# Editing a minibinder against a DUF551 domain-containing protein

The target was a DUF551 domain-containing protein from Enterobacteriaceae.

Target sequence (possibly one domain of the protein): PEAAGNSPVTPDGWISCSELMPDTKTAVLVAVEFGRKGDWRMKWATYIPGHPDANDGWIIPGASWKPSHWMPLPEPPL

Starting binder sequence: MSFMERLRESFIRMAERAGRPDLKRKIYEIFQGLEEEFRRRAKGASPEEWYRILQEIIDKAMDKYQELLRS

Co-folded model of the target and the binder:
Amino acid sequence: PEAAGNSPVTPDGWISCSELMPDTKTAVLVAVEFGRKGDWRMKWATYIPGHPDANDGWIIPGASWKPSHWMPLPEPPL
Amino acid sequence: MSFMERLRESFIRMAERAGRPDLKRKIYEIFQGLEEEFRRRAKGASPEEWYRILQEIIDKAMDKYQELLRS
Repeated sequence: PEAAGNSPVTPDGWISCSELMPDTKTAVLVAVEFGRKGDWRMKWATYIPGHPDANDGWIIPGASWKPSHWMPLPEPPL
Repeated sequence: MSFMERLRESFIRMAERAGRPDLKRKIYEIFQGLEEEFRRRAKGASPEEWYRILQEIIDKAMDKYQELLRS
């Protein structure tokens, strides 16, 4: 099994950025645990390495932290 | 499993990691309300509005969860 152990953002829906990055220009949900156990941040984001506004390849509206995990987002309905 | 169900399960596991598995039922209740709110607010939304609404729902989930942790 490729998933990390029992992280609070479970391997069932979350993928470690250290193991696999999402397709570029695809909207995903990202997360990282700050400070103490249980202090998570979650935001939607896109992975666009090389974009001039990206932080380590990520564009996260309103945030500049580096995600540790991501999960697929559904596409908005048209 | 739908996206909202995956998100709910993430919060349940966060609660377990924080030593609060007792919050599972309350987390289900939070997401029941938030899923309905998201569906209602996202109806007819442009893609930009959809992402904005989604983020607001996620922020509400996190706020309510943090309140439960402190209770």

Nothing was tested at the bench, so all structures and effects on binding here are computed predictions.

## 1. Positions 50 and 59

This candidate changed the binder's W to I at position 50 and D to I at position 59. Predicted affinity fell relative to the starting design, which remained the running best.

W50, on helix 3, had rested against the target's loop residues P74, P76 and P77, whereas I50 only grazed P77. Position 59 gave up just a faint contact with target M42. Proline rings stack well on aromatic faces, so I suspect the missing ring mattered more, though the edits weren't separated.

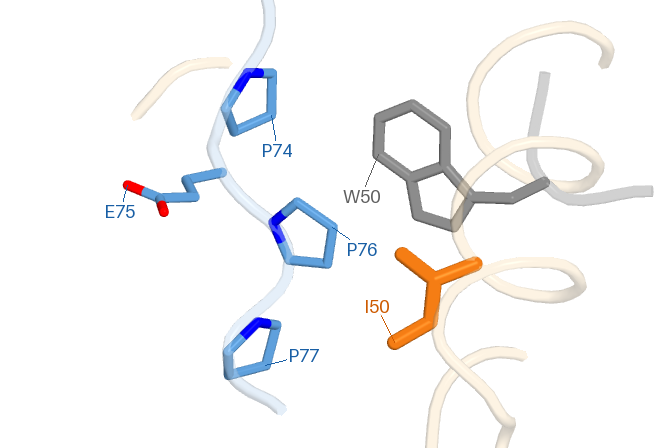
W to I at position 50 beside target P74, E75, P76 and P77, with the old side chain in gray, the new one in orange and target residues in blue. Each close-up shows one of several predicted models, with close polar atoms joined by dashes; the text goes by what most predictions agree on, which may be fewer bonds.

## 2. Positions 51 and 58

The edits were Y to L at position 51 and I to M at position 58. If I had to sum up the prediction in a word, it'd be "worse".

Y51 had touched target A27, W44 and P76, but L51 reached only W44. Position 58 moved from target M42 to L29 and K43, and binder L54 lost target L73. A long, flexible methionine may have seated helix 3 less snugly than the branched isoleucine, but this pair alone couldn't settle which edit was responsible.

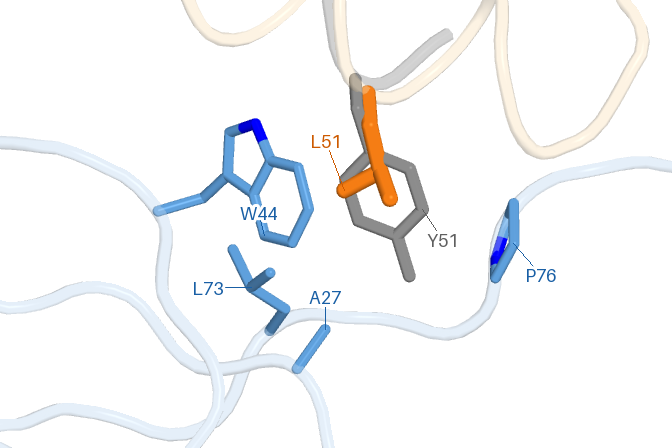
Y to L at position 51, with target A27, W44, L73 and P76.

## 3. Positions 51 and 65

Here Y to L at position 51 came with Y to F at position 65. When the pair was modeled, the complex was stabilized, and this became the running best.

L51 kept target A27 and W44, a nonpolar strand surface that suits leucine. F65 brushed target G38 much as the tyrosine had. On helix 1, S10 gained a hydrogen bond to target D12, while R13 and A18 met target P11 and K37, respectively. Since L51 was also in candidate 2, the difference presumably came from keeping I58, adding F65, or both.

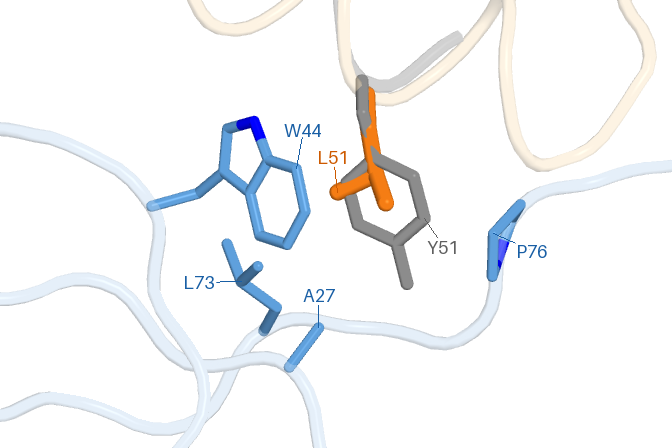
Y to L at position 51, shown near target A27, W44, L73 and P76.

## 4. Positions 6 and 58

With R to L at position 6 and I to S at position 58, the candidate was expected to bind more weakly than the running best.

L6 settled against target G13 and M71, which the arginine had only skimmed. S58 touched target W44 in place of I58's partners, L29 and M42. The binder shifted, separating its F3 from target L29 and its L7 from target M42. My reading is that a small, polar serine left that hydrophobic patch poorly covered.

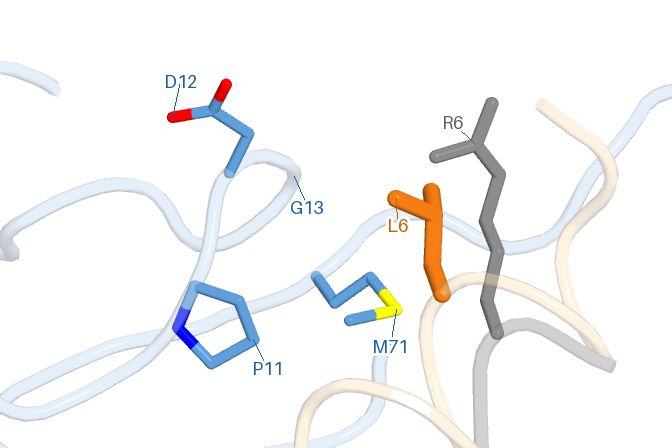
R to L at position 6, with target P11, D12, G13 and M71.

## 5. Positions 6 and 10

For the candidate with R to V at position 6 and S to H at position 10, predicted affinity fell sharply relative to the running best.

Position 6 was only loosely engaged before and after. S10, however, had hydrogen-bonded to target D12 and W14, and H10 lay against W14 without either bond. Serine holds its hydroxyl close to the helix, and a bulkier imidazole probably couldn't reproduce that geometry despite being polar too.

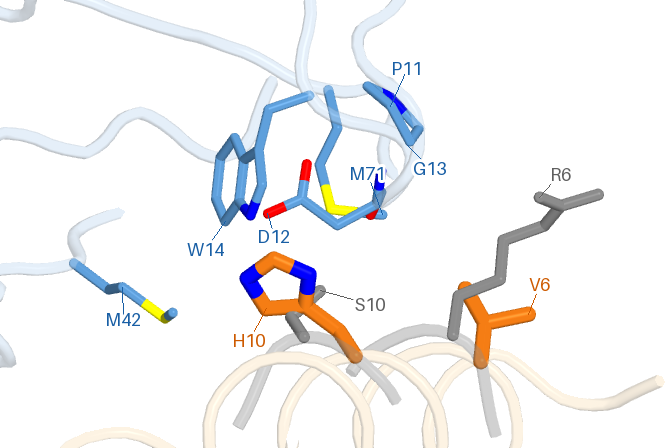
S to H at position 10 and R to V at position 6, with target D12, G13, W14 and M71.

## 6. Positions 13 and 14

Next came R to M at position 13 and M to H at position 14. Put briefly, the prediction was much worse.

M13 still touched target P11 and D12, but a neutral side chain couldn't keep R13's salt bridge to D12. H14 stayed on target W40, offering it a more polar partner than methionine. Binder A18 and L69 also let go of target K37 and G38. The lost charge pair and a poorer match to W40 were both plausible causes.

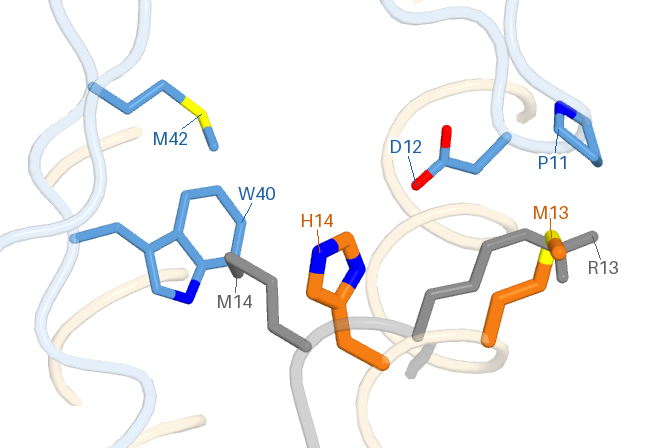
R to M at position 13 and M to H at position 14, with target P11, D12, W40 and M42.

## 7. Positions 50 and 51

When W to I at position 50 and L to V at position 51 were modeled, the complex was strongly destabilized.

I50 had no lasting hold on the target's prolines, and the shorter V51 kept target W44 but lost A27. Binder Q55 also dropped its hydrogen bond to the backbone of target M42. New contacts, including a bond from Q66 to the backbone of target W40, evidently didn't compensate. Shrinking both neighbors likely removed too much of this helix's binding surface.

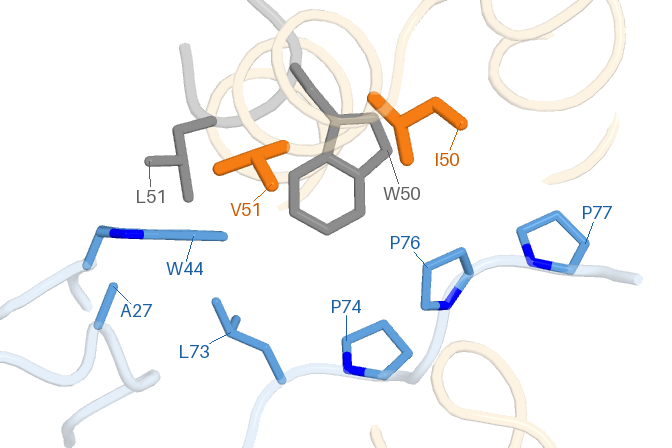
L to V at position 51 and W to I at position 50, with target A27, W44, P74, P76 and P77.

## 8. Positions 16 and 47

The candidate carrying E to R at position 16 and P to V at position 47 was predicted to bind on par with the running best, and wasn't kept.

Neither side chain at position 16 engaged the target, which may explain why a charge reversal passed unnoticed. V47 made lighter contact with target P76 than P47 had, and binder R13 slipped off target P11. Those contacts appeared to be dispensable.

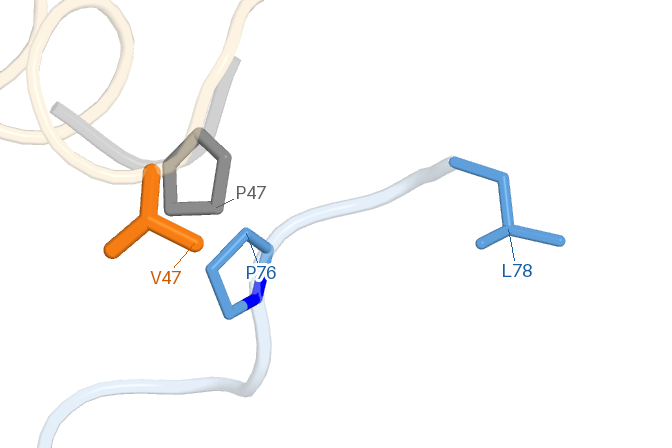
P to V at position 47, with target P76 and L78.

## 9. Positions 50 and 54

With W to M at position 50 and L to V at position 54, computed affinity dropped below that of the running best.

M50 held target P76 but not P74 or P77. V54 actually sat more firmly than the leucine had, touching target L73 and P74, and binder F38 also reached P74. Even so, scattered nonpolar contacts seemed a poor substitute for a flat ring spanning the prolines. Binder L7's loss of target M42 may have added to the cost.

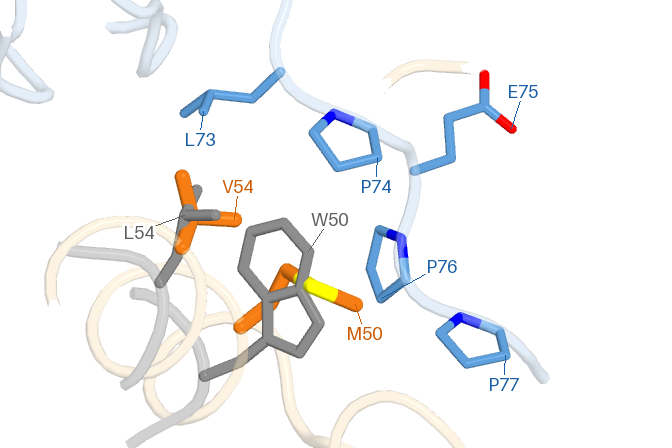
W to M at position 50 and L to V at position 54, with target L73 through P77.

## 10. Positions 14 and 65

This candidate combined M to S at position 14 with F to M at position 65. My short summary of the prediction would be "far worse".

S14 hydrogen-bonded to target W40 in place of methionine's nonpolar contact, and binder M62 came off W40 as well. M65 lost the light touch on target G38. A new hydrogen bond has to compete with water, and here it probably couldn't repay the loss of hydrophobic cover on the tryptophan.

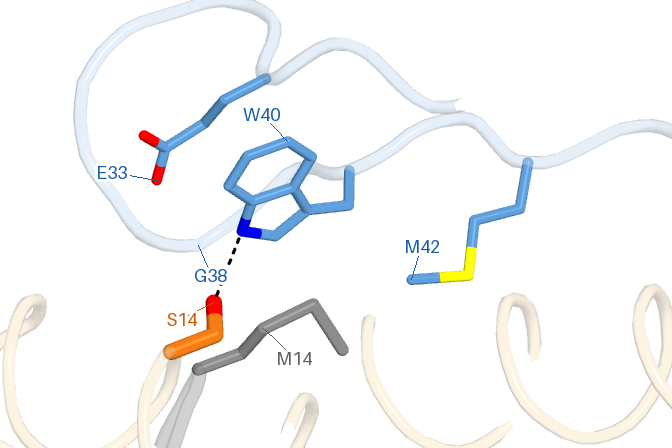
M to S at position 14, with target E33, G38, W40 and M42.

## 11. Positions 3 and 66

Modeling F to W at position 3 together with Q to E at position 66 gave a less stable complex.

W3 retained phenylalanine's contacts with target L29, M71, L73 and P74, and added a hydrogen bond to the backbone of P72. E66 lost glutamine's bond to the backbone of target G38, and binder A18 and L69 left the same loop. Glutamine's amide can donate a hydrogen bond where a carboxylate can't, so I lean toward position 66 as the cause, without ruling out W3.

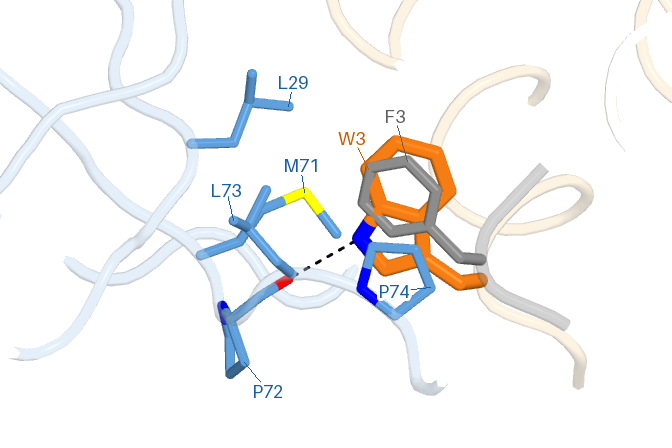
F to W at position 3, with target L29, M71, P72, L73 and P74.

## 12. Positions 14 and 59

The edits were M to F at position 14 and D to M at position 59. Binding was expected to be much weaker than for the running best.

F14 reached target W14 and M42 in addition to W40, while M59 made no lasting contact. But the binder moved, breaking the contacts of F3 and L7 with target L29 and M42, along with S10's bond to target D12. The rigid ring may have made room for itself at the expense of the rest of helix 1.

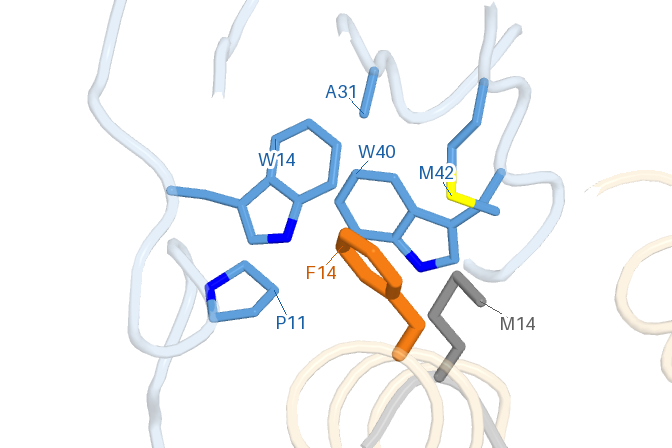
M to F at position 14, with target P11, W14, A31, W40 and M42.

## 13. Positions 17 and 50

For R to D at position 17 plus W to F at position 50, predicted affinity rose, and both edits were carried into the new running best.

F50 covered target P74, P76 and P77 just as tryptophan had, something neither isoleucine nor methionine had managed. That suggested an aromatic face mattered more than sheer size. R17 had only brushed target K37, whereas D17 formed a backbone hydrogen bond with it. Putting a negative charge near that lysine may also have helped, but neither edit was tested alone.

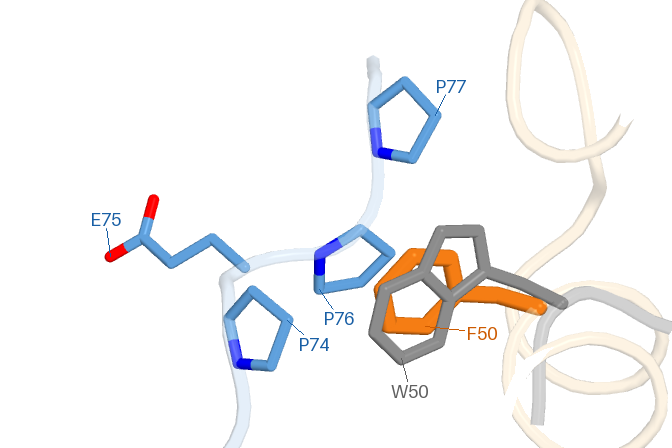
W to F at position 50, with target P74, E75, P76 and P77.

## 14. Positions 16 and 43

This candidate had E to R at position 16 and K to R at position 43. In a word, the prediction was neutral, and the running best stood.

R16 again found no partner on the target. In the binder's loop, R43 just reached target P77 and L78, which the lysine hadn't done. Such glancing contact from a flexible side chain presumably buried too little surface to matter.

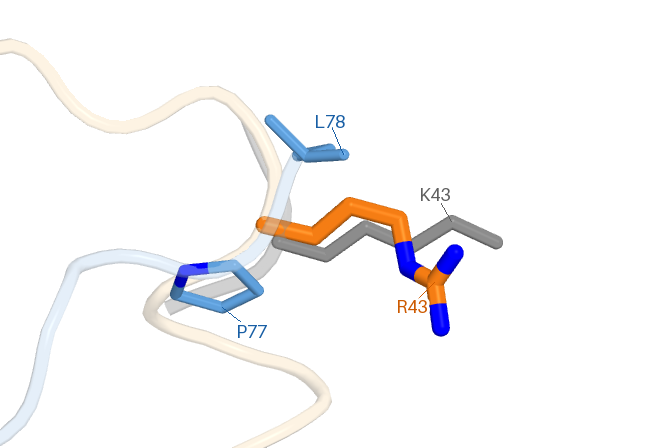
K to R at binder position 43, with target P77 and L78.

## 15. Positions 11 and 50

When F to M at position 11 and F to H at position 50 were modeled, the complex lost a great deal of stability.

M11 stayed against target M42, but H50 came away from the prolines altogether. The binder repositioned, and its S10 and Q55 lost their hydrogen bonds to target D12 and M42. Histidine is aromatic, but it is smaller and more polar than phenylalanine, so I infer that the proline patch needed a hydrophobic ring.

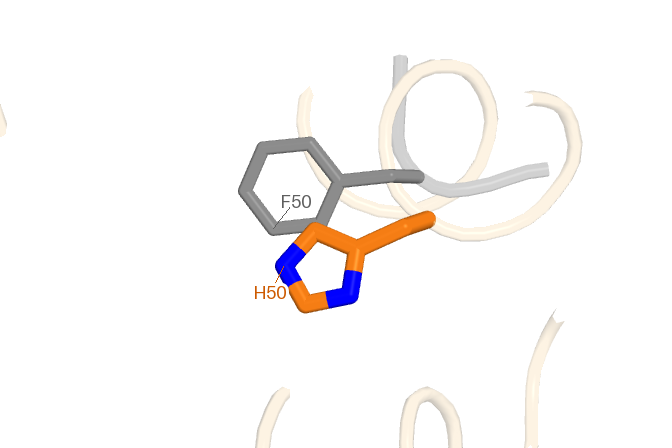
F to H at position 50, with the old binder overlaid on the new pose and no target residue near enough to draw.

## 16. Positions 62 and 70

With M to L at position 62 and R to A at position 70, expected binding matched the running best, and neither edit was adopted.

L62 lay against target W40 and M42 as methionine had, consistent with a site that accepts either medium-sized hydrophobic residue. Position 70 stayed clear of the target. Binder L7 lost target M42 while M14 picked it up, so the small rearrangements may have canceled out.

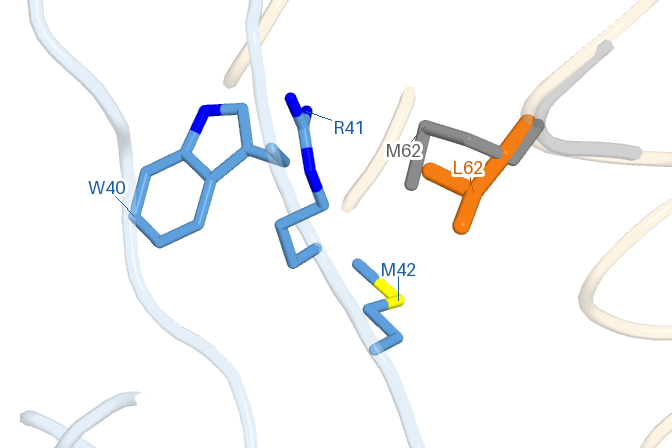
M to L at position 62, with target W40, R41 and M42.

## 17. Positions 6 and 63

For R to K at position 6 and D to A at position 63, computed affinity stayed level, leaving the running best unchanged.

K6 preserved both arginine's positive charge and its contact with the acidic target D12. Position 63 had no steady partner with either side chain, so the target probably saw much the same surface.

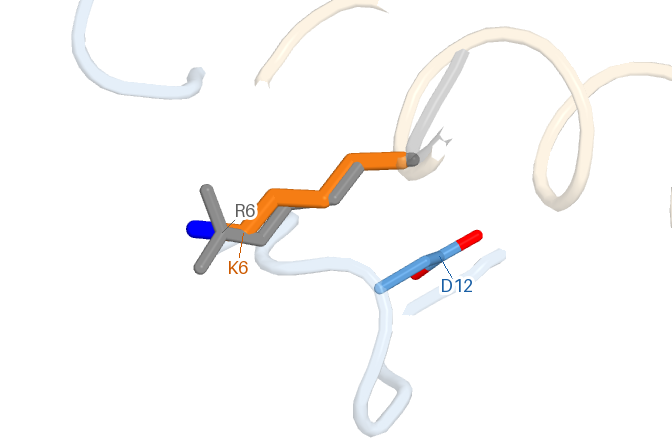
R to K at position 6, with target D12.

## 18. Positions 5 and 62

This candidate paired E to G at position 5 with M to L at position 62. I'd call the prediction neutral, and the running best was retained.

Position 5 didn't engage the target before or after. L62 again held target W40 and M42, this time adding R41, and binder F65 settled onto target G38. As in candidate 16, binder M14 gained target M42 while L7 lost it. Glycine tends to weaken helices, but no net cost showed here.

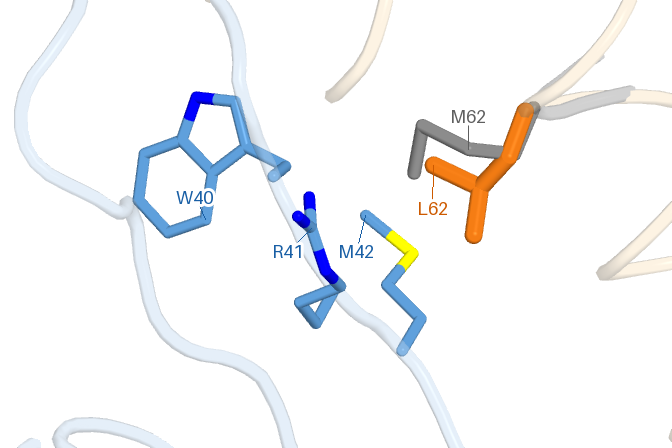
M to L at position 62, shown beside target W40, R41 and M42.

## The overall best

Candidate 13 finished on top and was predicted to bind far better than the start. It carried Y to L at position 51 and Y to F at position 65 from candidate 3, plus R to D at position 17 and W to F at position 50.

Final binder sequence: MSFMERLRESFIRMAEDAGRPDLKRKIYEIFQGLEEEFRRRAKGASPEEFLRILQEIIDKAMDKFQELLRS

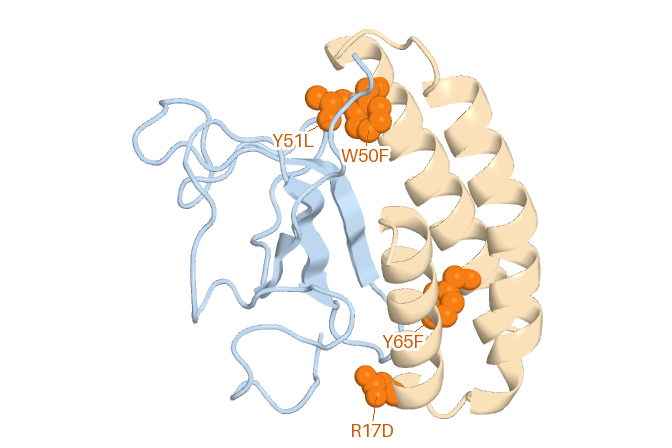
The whole final complex, with the target in pale blue, the binder in pale orange and side chains that differ from the start as orange spheres.

## What this target wants from a binder

Because edits came in pairs, these preferences are inferences. On helix 3, the predictions favored a hydrophobic aromatic, F or W, at position 50 against the target's prolines. They also favored L51 on target W44, I58 on target L29 and M42, and M or L at position 62 on target W40 and M42. On helix 1, F3, L7 and F11 extended that nonpolar face, and flexible M14 suited target W40.

Around this core, the best model kept specific polar links: small S10 to target D12 and W14, positive R13 to target D12, and D17 to target K37. The binder's Q55 and Q66 offered amides to the target's backbone.

The predictions went against candidates with I, M or H at position 50, S or M at 58, or H, S or F at 14. They also went against those that gave up the polar links at 10, 13 or 66. Edits at 5, 16, 43, 47, 63 and 70 made little apparent difference, and new local contacts never rescued a candidate whose overall pose had shifted.